Engineer: The target is an anthranilate synthase component I family protein from Microbacteriaceae, possibly a single domain: MHYSHQAQLSEITGLPVLGESSVTFWTSNAPHIIAARDDAGWSLLESTGSLVGEFVSDNGGFTIVSDDGDAVERFDNWRSAVRHILRRGLRAA

The starting nanobody, numbered sequentially along its chain, is: EVQLVESGGGLVQAGGSLRLSCVASGISIKYAIMAWYRQPPGNERDWVATITSDGTVYADSVKGRFTVSRDNAKNTLYLQMNSLEPEDTATYYCWDILRNIWGQGTLVTVSS

Predicted complex (target, then binder):
Amino acid sequence: MHYSHQAQLSEITGLPVLGESSVTFWTSNAPHIIAARDDAGWSLLESTGSLVGEFVSDNGGFTIVSDDGDAVERFDNWRSAVRHILRRGLRAA
Amino acid sequence: EVQLVESGGGLVQAGGSLRLSCVASGISIKYAIMAWYRQPPGNERDWVATITSDGTVYADSVKGRFTVSRDNAKNTLYLQMNSLEPEDTATYYCWDILRNIWGQGTLVTVSS
């Protein structure tokens, strides 16, 4: 057991900063990882390393980007962006 | 040049133990999100474990038997494999997920 607590998304206080720790949270016993890709961008990964989605900060908000880098949808807060990415994954399954 | 090089593979009897190493050069693995994968002969690659700054997550099939650790001074990732079973026979790879760099693999054969 390498985690003392399976943190939920609501318990994560902030996004990781480039060159520092990643952040792990659980959805229904499935761990997901948020990692900084650059100063203003983040990747959401499954624990296997599979990319679930990406988002960027801009002008005080957060924008989900596609695999091609196109803006998909904008949110006022990063948790909403993460939840949207996760909901798309569930529907596609 | 950036490289990951696995070593420590070999032939081991069921119930035995083996420690694999993944030595990184050209990059630091200190804060990297690293994974171990394995590819059984004639099969697809299977996820084994992922290590982050928060800890390590394991596939159910290896949980309790395998342990991942990292030695930052040697820039090396380890996979300690205990209670080995014939089903653990595979080529084992380390992966730097965000940099998308794979090692060349090291073969582990578990005899019954």

Where do they meet?

Analyst: The binder's CDR2 lies against the target's Ser21, Ser22, Thr24, Pro31 and Ile33. Its framework meets the loop at Ser47 and Thr48, and CDR3 reaches Gly49 and Ala35. All structures and effects on binding here are computational predictions, not measurements.

Engineer: What does the first round, Val57Phe, do?

Analyst: In CDR2, Val57 touches the target's Tyr3, Pro31 and Ser47. The variant is expected to be a stronger binder and becomes the parent, the design subsequent edits build on. Phe57 keeps Pro31 and Ser47 and trades Tyr3 for Trp26. Aromatic packing plausibly outweighs the Tyr3 contacts that neighbouring binder residues also lose.

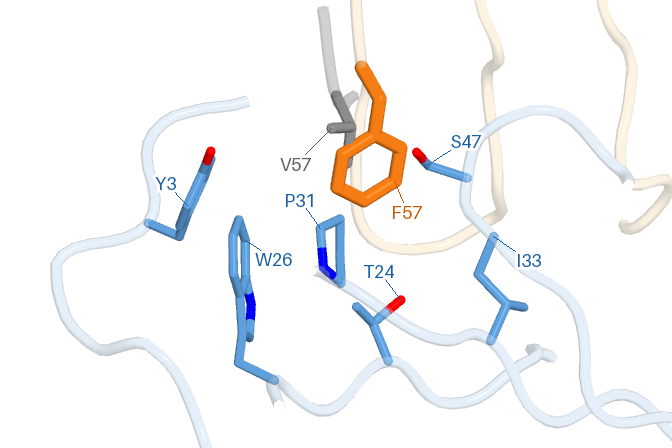
Val57Phe near the target's Trp26, Pro31 and Ser47, with the old side chain gray, the new one orange and target residues blue. These views use one predicted model apiece and draw its polar contacts as dashes; the discussion ignores those that don't recur across predictions.

Engineer: And Tyr31His, in CDR1?

Analyst: Tyr31 rests against the target's Gly19 and Glu20. The edit is predicted to be tolerated, without gain, so the parent stays. His31 retains only Glu20, suggesting the Gly19 contact matters little.

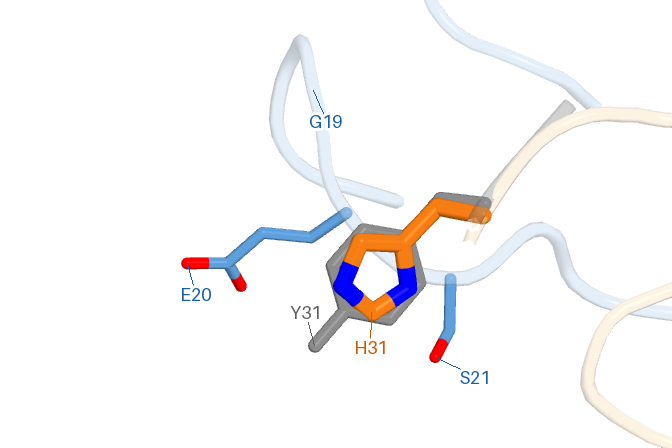
Tyr31His beside the target's Gly19, Glu20 and Ser21.

Engineer: What about Thr50His+Ile97Lys?

Analyst: Thr50 in CDR2 hydrogen-bonds to the target's Ser47 backbone, while Ile97 in CDR3 contacts Leu45 and Gly49. The pair is predicted to be severely damaging and is dropped. No reliable binding pose emerges. Bulk at 50 or charge at 97 could be responsible.

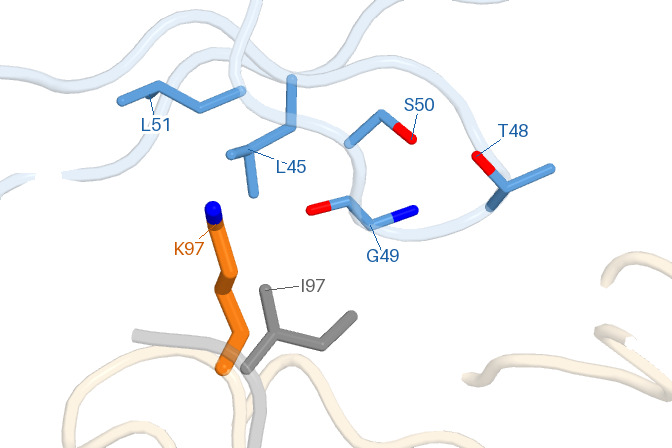
Ile97Lys overlaid on the parent's pose, near the target's Leu45, Thr48 and Gly49.

Engineer: How does Gly55Asn fare?

Analyst: Gly55, in CDR2, has no consistent target contact in the parent. The edit is predicted to be advantageous and is carried forward. Asn55 lies against the target's Thr24 and hydrogen-bonds to it. The binder's Asp54 loses its bonds to Thr24, and Ser53 its bond to the Ser22 backbone, so the amide may simply be a better partner for Thr24.

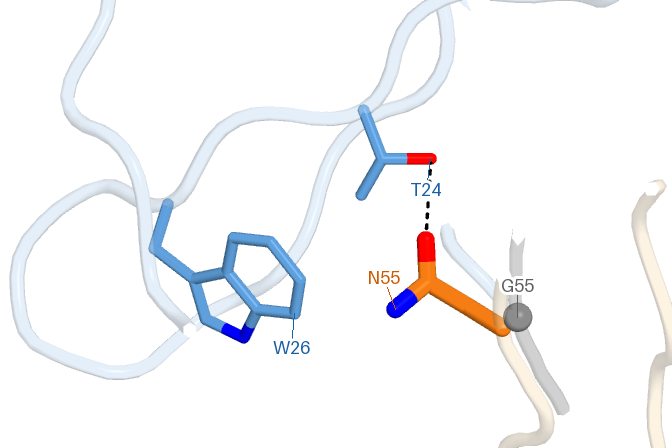
Gly55Asn with the target's Thr24 and Trp26.

Engineer: Does Ile97Leu matter?

Analyst: Ile97 sits against the target's Gly49. The leucine version is expected to be a weaker binder and is set aside. It still touches Gly49, so the contacts don't explain the loss.

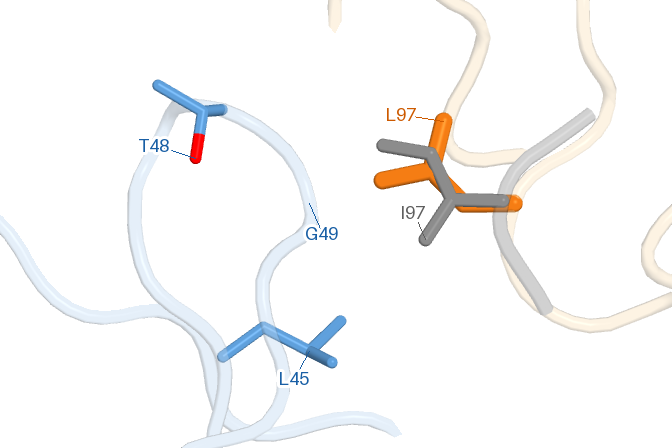
Ile97Leu near the target's Leu45, Thr48 and Gly49.

Engineer: What happens with Thr50Asp?

Analyst: This replaces the residue bonded to the target's Ser47 backbone. It is predicted to be highly damaging, and the parent stands. The complex has no dependable pose. A carboxylate cannot donate a hydrogen bond as threonine can, and burying its charge is probably costly.

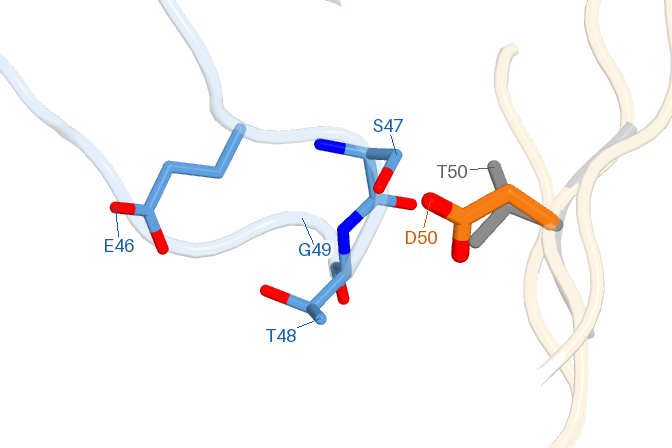
Thr50Asp overlaid on the parent's pose, beside the target's Ser47 and Thr48.

Engineer: And Thr50Pro?

Analyst: The same link to Ser47 is involved. This variant is expected to be a much weaker binder and is discarded. Pro50 touches the target's Ser47 and Thr48 without a hydrogen bond, and the binder's Trp47 loses Ser47. Proline may also distort the binder's strand.

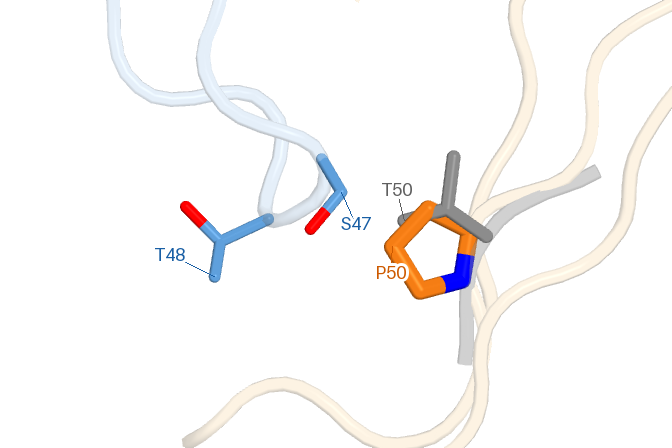
Thr50Pro with the target's Ser47 and Thr48.

Engineer: What about Thr50Val?

Analyst: Valine resembles threonine in shape, with a methyl replacing the hydroxyl that bonds to Ser47. The edit is predicted to be damaging, though less so than proline, and Thr50 stays. Val50 contacts the target's Ser47 and Thr48 without the bond, and packing shifts elsewhere. That points to the hydroxyl itself as important.

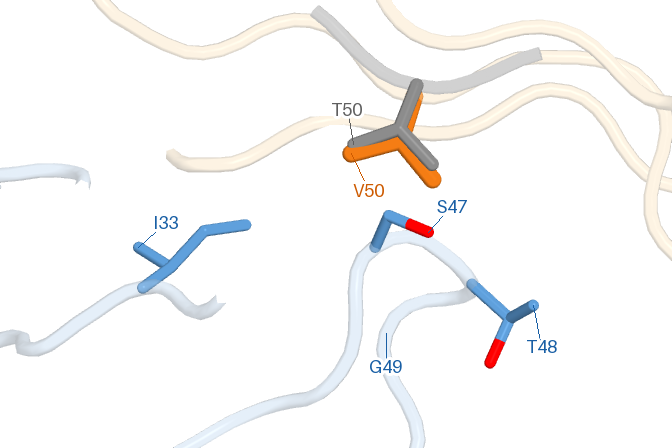
Thr50Val near the target's Ile33, Ser47 and Thr48.

Engineer: How does Asn55Gln+Leu98Trp do?

Analyst: Asn55 bonds to the target's Thr24, and Leu98 in CDR3 rests on Ala35. Together the edits are predicted to be very damaging, so neither is kept. Gln55 touches Thr24 without bonding, while Trp98 leaves Ala35 for Leu18, Ala36 and Arg37. Either change could explain it.

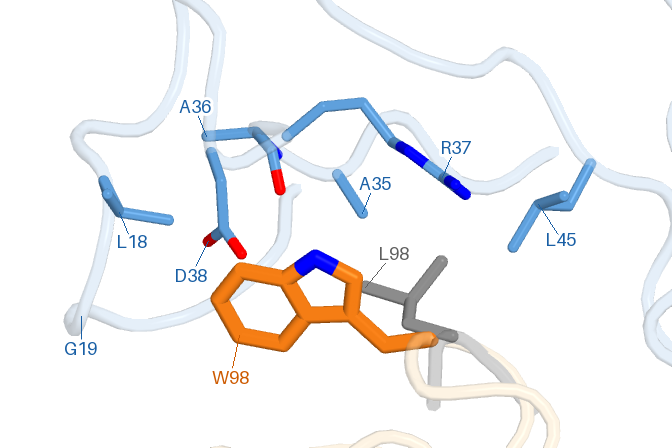
Leu98Trp among the target's Leu18, Ala35, Ala36 and Arg37.

Engineer: And Phe57Gly+Leu98Tyr?

Analyst: Phe57 covers the target's Trp26, Pro31 and Ser47, and Leu98 meets Ala35. The result is expected to be a far weaker binder and is dropped. It has no trustworthy pose. Removing the ring at 57 probably hurts, but this round cannot separate the edits.

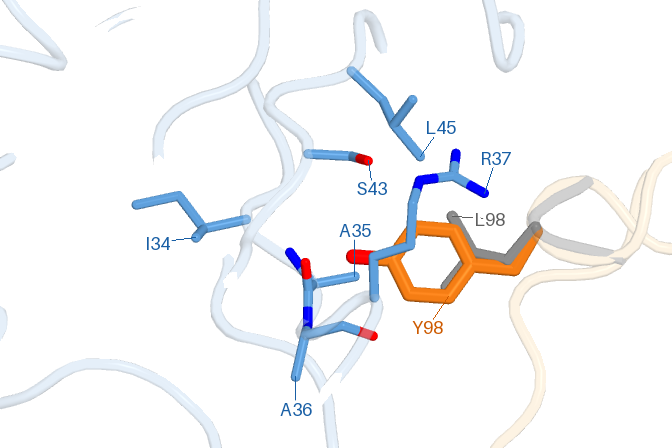
Leu98Tyr overlaid on the parent's pose, near the target's Ala35, Arg37 and Ser43.

Engineer: What does Leu98Tyr do alone?

Analyst: It replaces the leucine on the target's Ala35. Even alone it is predicted to be severely damaging, and the parent is unchanged. Tyr98 lies on Arg37 and hydrogen-bonds to its backbone, but abandons Ala35, as tryptophan does. A large ring seems unable to occupy leucine's spot.

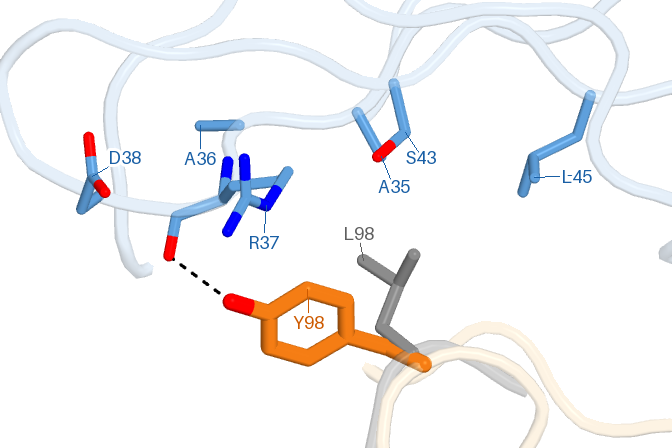
Leu98Tyr with the target's Ala35, Ala36 and Arg37.

Engineer: What about reversing the first edit with Phe57Val?

Analyst: Phe57 spans the target's Trp26, Pro31 and Ser47. The revertant is expected to be a much weaker binder, so phenylalanine remains. Val57 misses Trp26, the binder's Asn55 loses its Thr24 bond, and Ser53 switches from Ser21 to the Ser22 backbone. The ring may both supply packing and position CDR2.

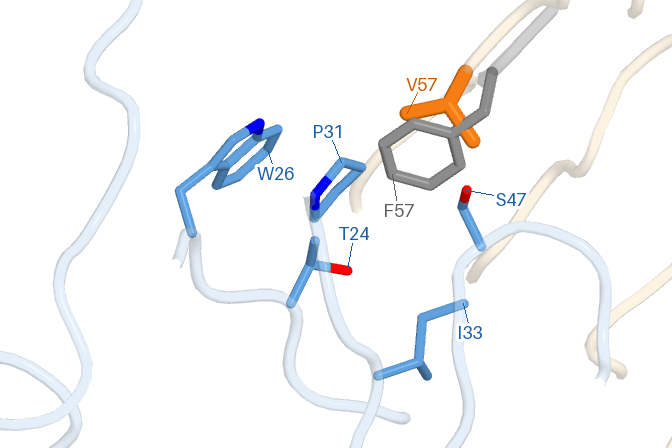
Phe57Val near the target's Trp26, Pro31 and Ser47.

Engineer: And Tyr31Thr?

Analyst: In this parent, Tyr31 contacts the target's Glu20 and Ser21. Threonine is predicted to be neutral and is not adopted. It keeps both contacts and adds a hydrogen bond to the Gly19 backbone. As with histidine, this position appears to have little influence.

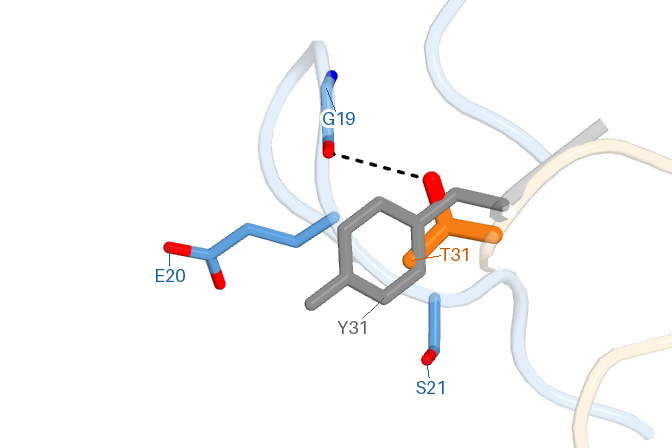
Tyr31Thr beside the target's Gly19, Glu20 and Ser21.

Engineer: How about Thr52Ala+Ile97Val?

Analyst: Thr52 in CDR2 touches the target's Ile33, and Ile97 touches Gly49. The pair is predicted to be tolerated, with no benefit, so the parent holds. Both smaller residues keep those contacts, although the binder's Asn55 loses its packing against Thr24. The trimmed atoms may be dispensable.

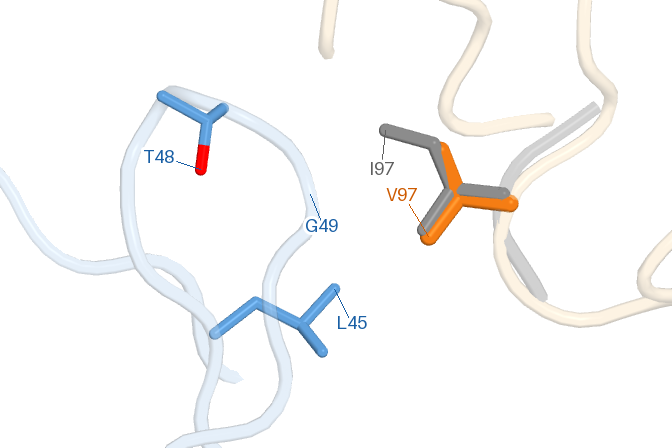
Ile97Val near the target's Leu45, Thr48 and Gly49.

Engineer: What comes of Tyr31Glu+Leu98Tyr?

Analyst: Tyr31 lies on the target's Glu20 and Ser21, and Leu98 on Ala35. The combination is predicted to be heavily damaging and is discarded. Glu31 hydrogen-bonds to Ser21, and Tyr98 again moves to Arg37. Leu98Tyr alone could account for the loss, leaving glutamate's effect unclear.

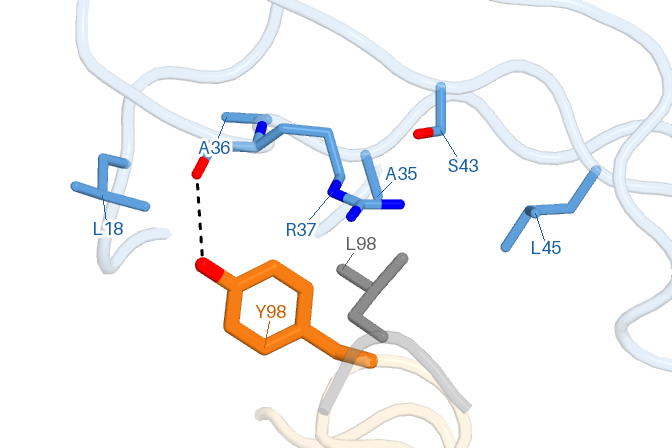
Leu98Tyr among the target's Ala35, Arg37 and Ser43.

Engineer: And Ile97Val+Leu98Met?

Analyst: The old residues touch the target's Gly49 and Ala35, respectively. This variant is expected to be a stronger binder and becomes the parent. Val97 keeps Gly49, while Met98 holds Ala35 and extends to Arg37 and Ser43. A flexible, unbranched chain plausibly reaches further without leaving Ala35, though neither edit appears alone, so credit stays with the pair.

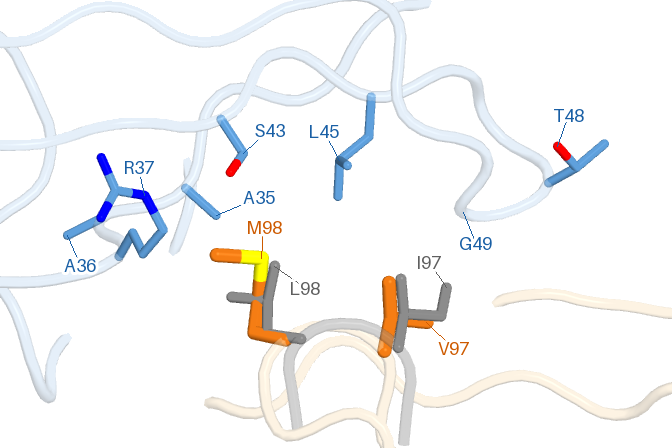
Ile97Val+Leu98Met with the target's Ala35, Arg37, Ser43 and Gly49.

Engineer: Which design is best overall?

Analyst: The one carrying Gly55Asn+Val57Phe+Ile97Val+Leu98Met. It has a confidently modelled interface and is expected to be a much stronger binder than the start.

Its sequence is: EVQLVESGGGLVQAGGSLRLSCVASGISIKYAIMAWYRQPPGNERDWVATITSDNTFYADSVKGRFTVSRDNAKNTLYLQMNSLEPEDTATYYCWDVMRNIWGQGTLVTVSS

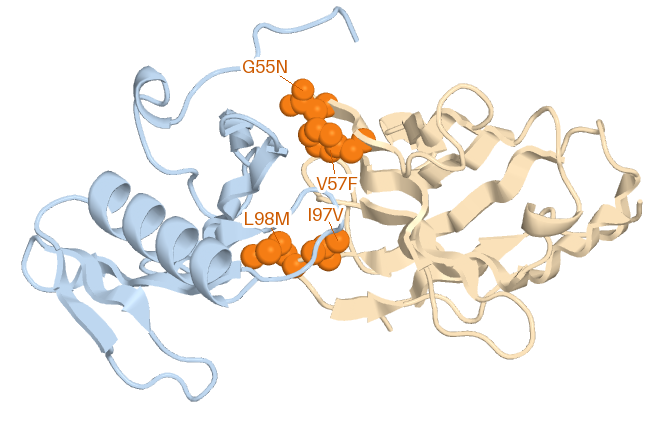
The final complex, target pale blue and binder pale orange, with side chains changed from the start as orange spheres.

Engineer: So what does this target want from a binder?

Analyst: The predictions favor threonine at binder position 50, bonding to the target's Ser47 backbone, with the framework's Tyr37 and Trp47 engaging the same loop. They favor an aromatic ring at 57 against Trp26 and Pro31, and a short amide at 55 for Thr24. In CDR3, they favor valine or isoleucine at 97 over Gly49, and a nonaromatic hydrophobic residue at 98 that stays on Ala35, with Val97 and Met98 the best pairing. Position 31 looks permissive. They argue against losing the hydroxyl at 50, shrinking 57, leucine at 97 and large rings at 98.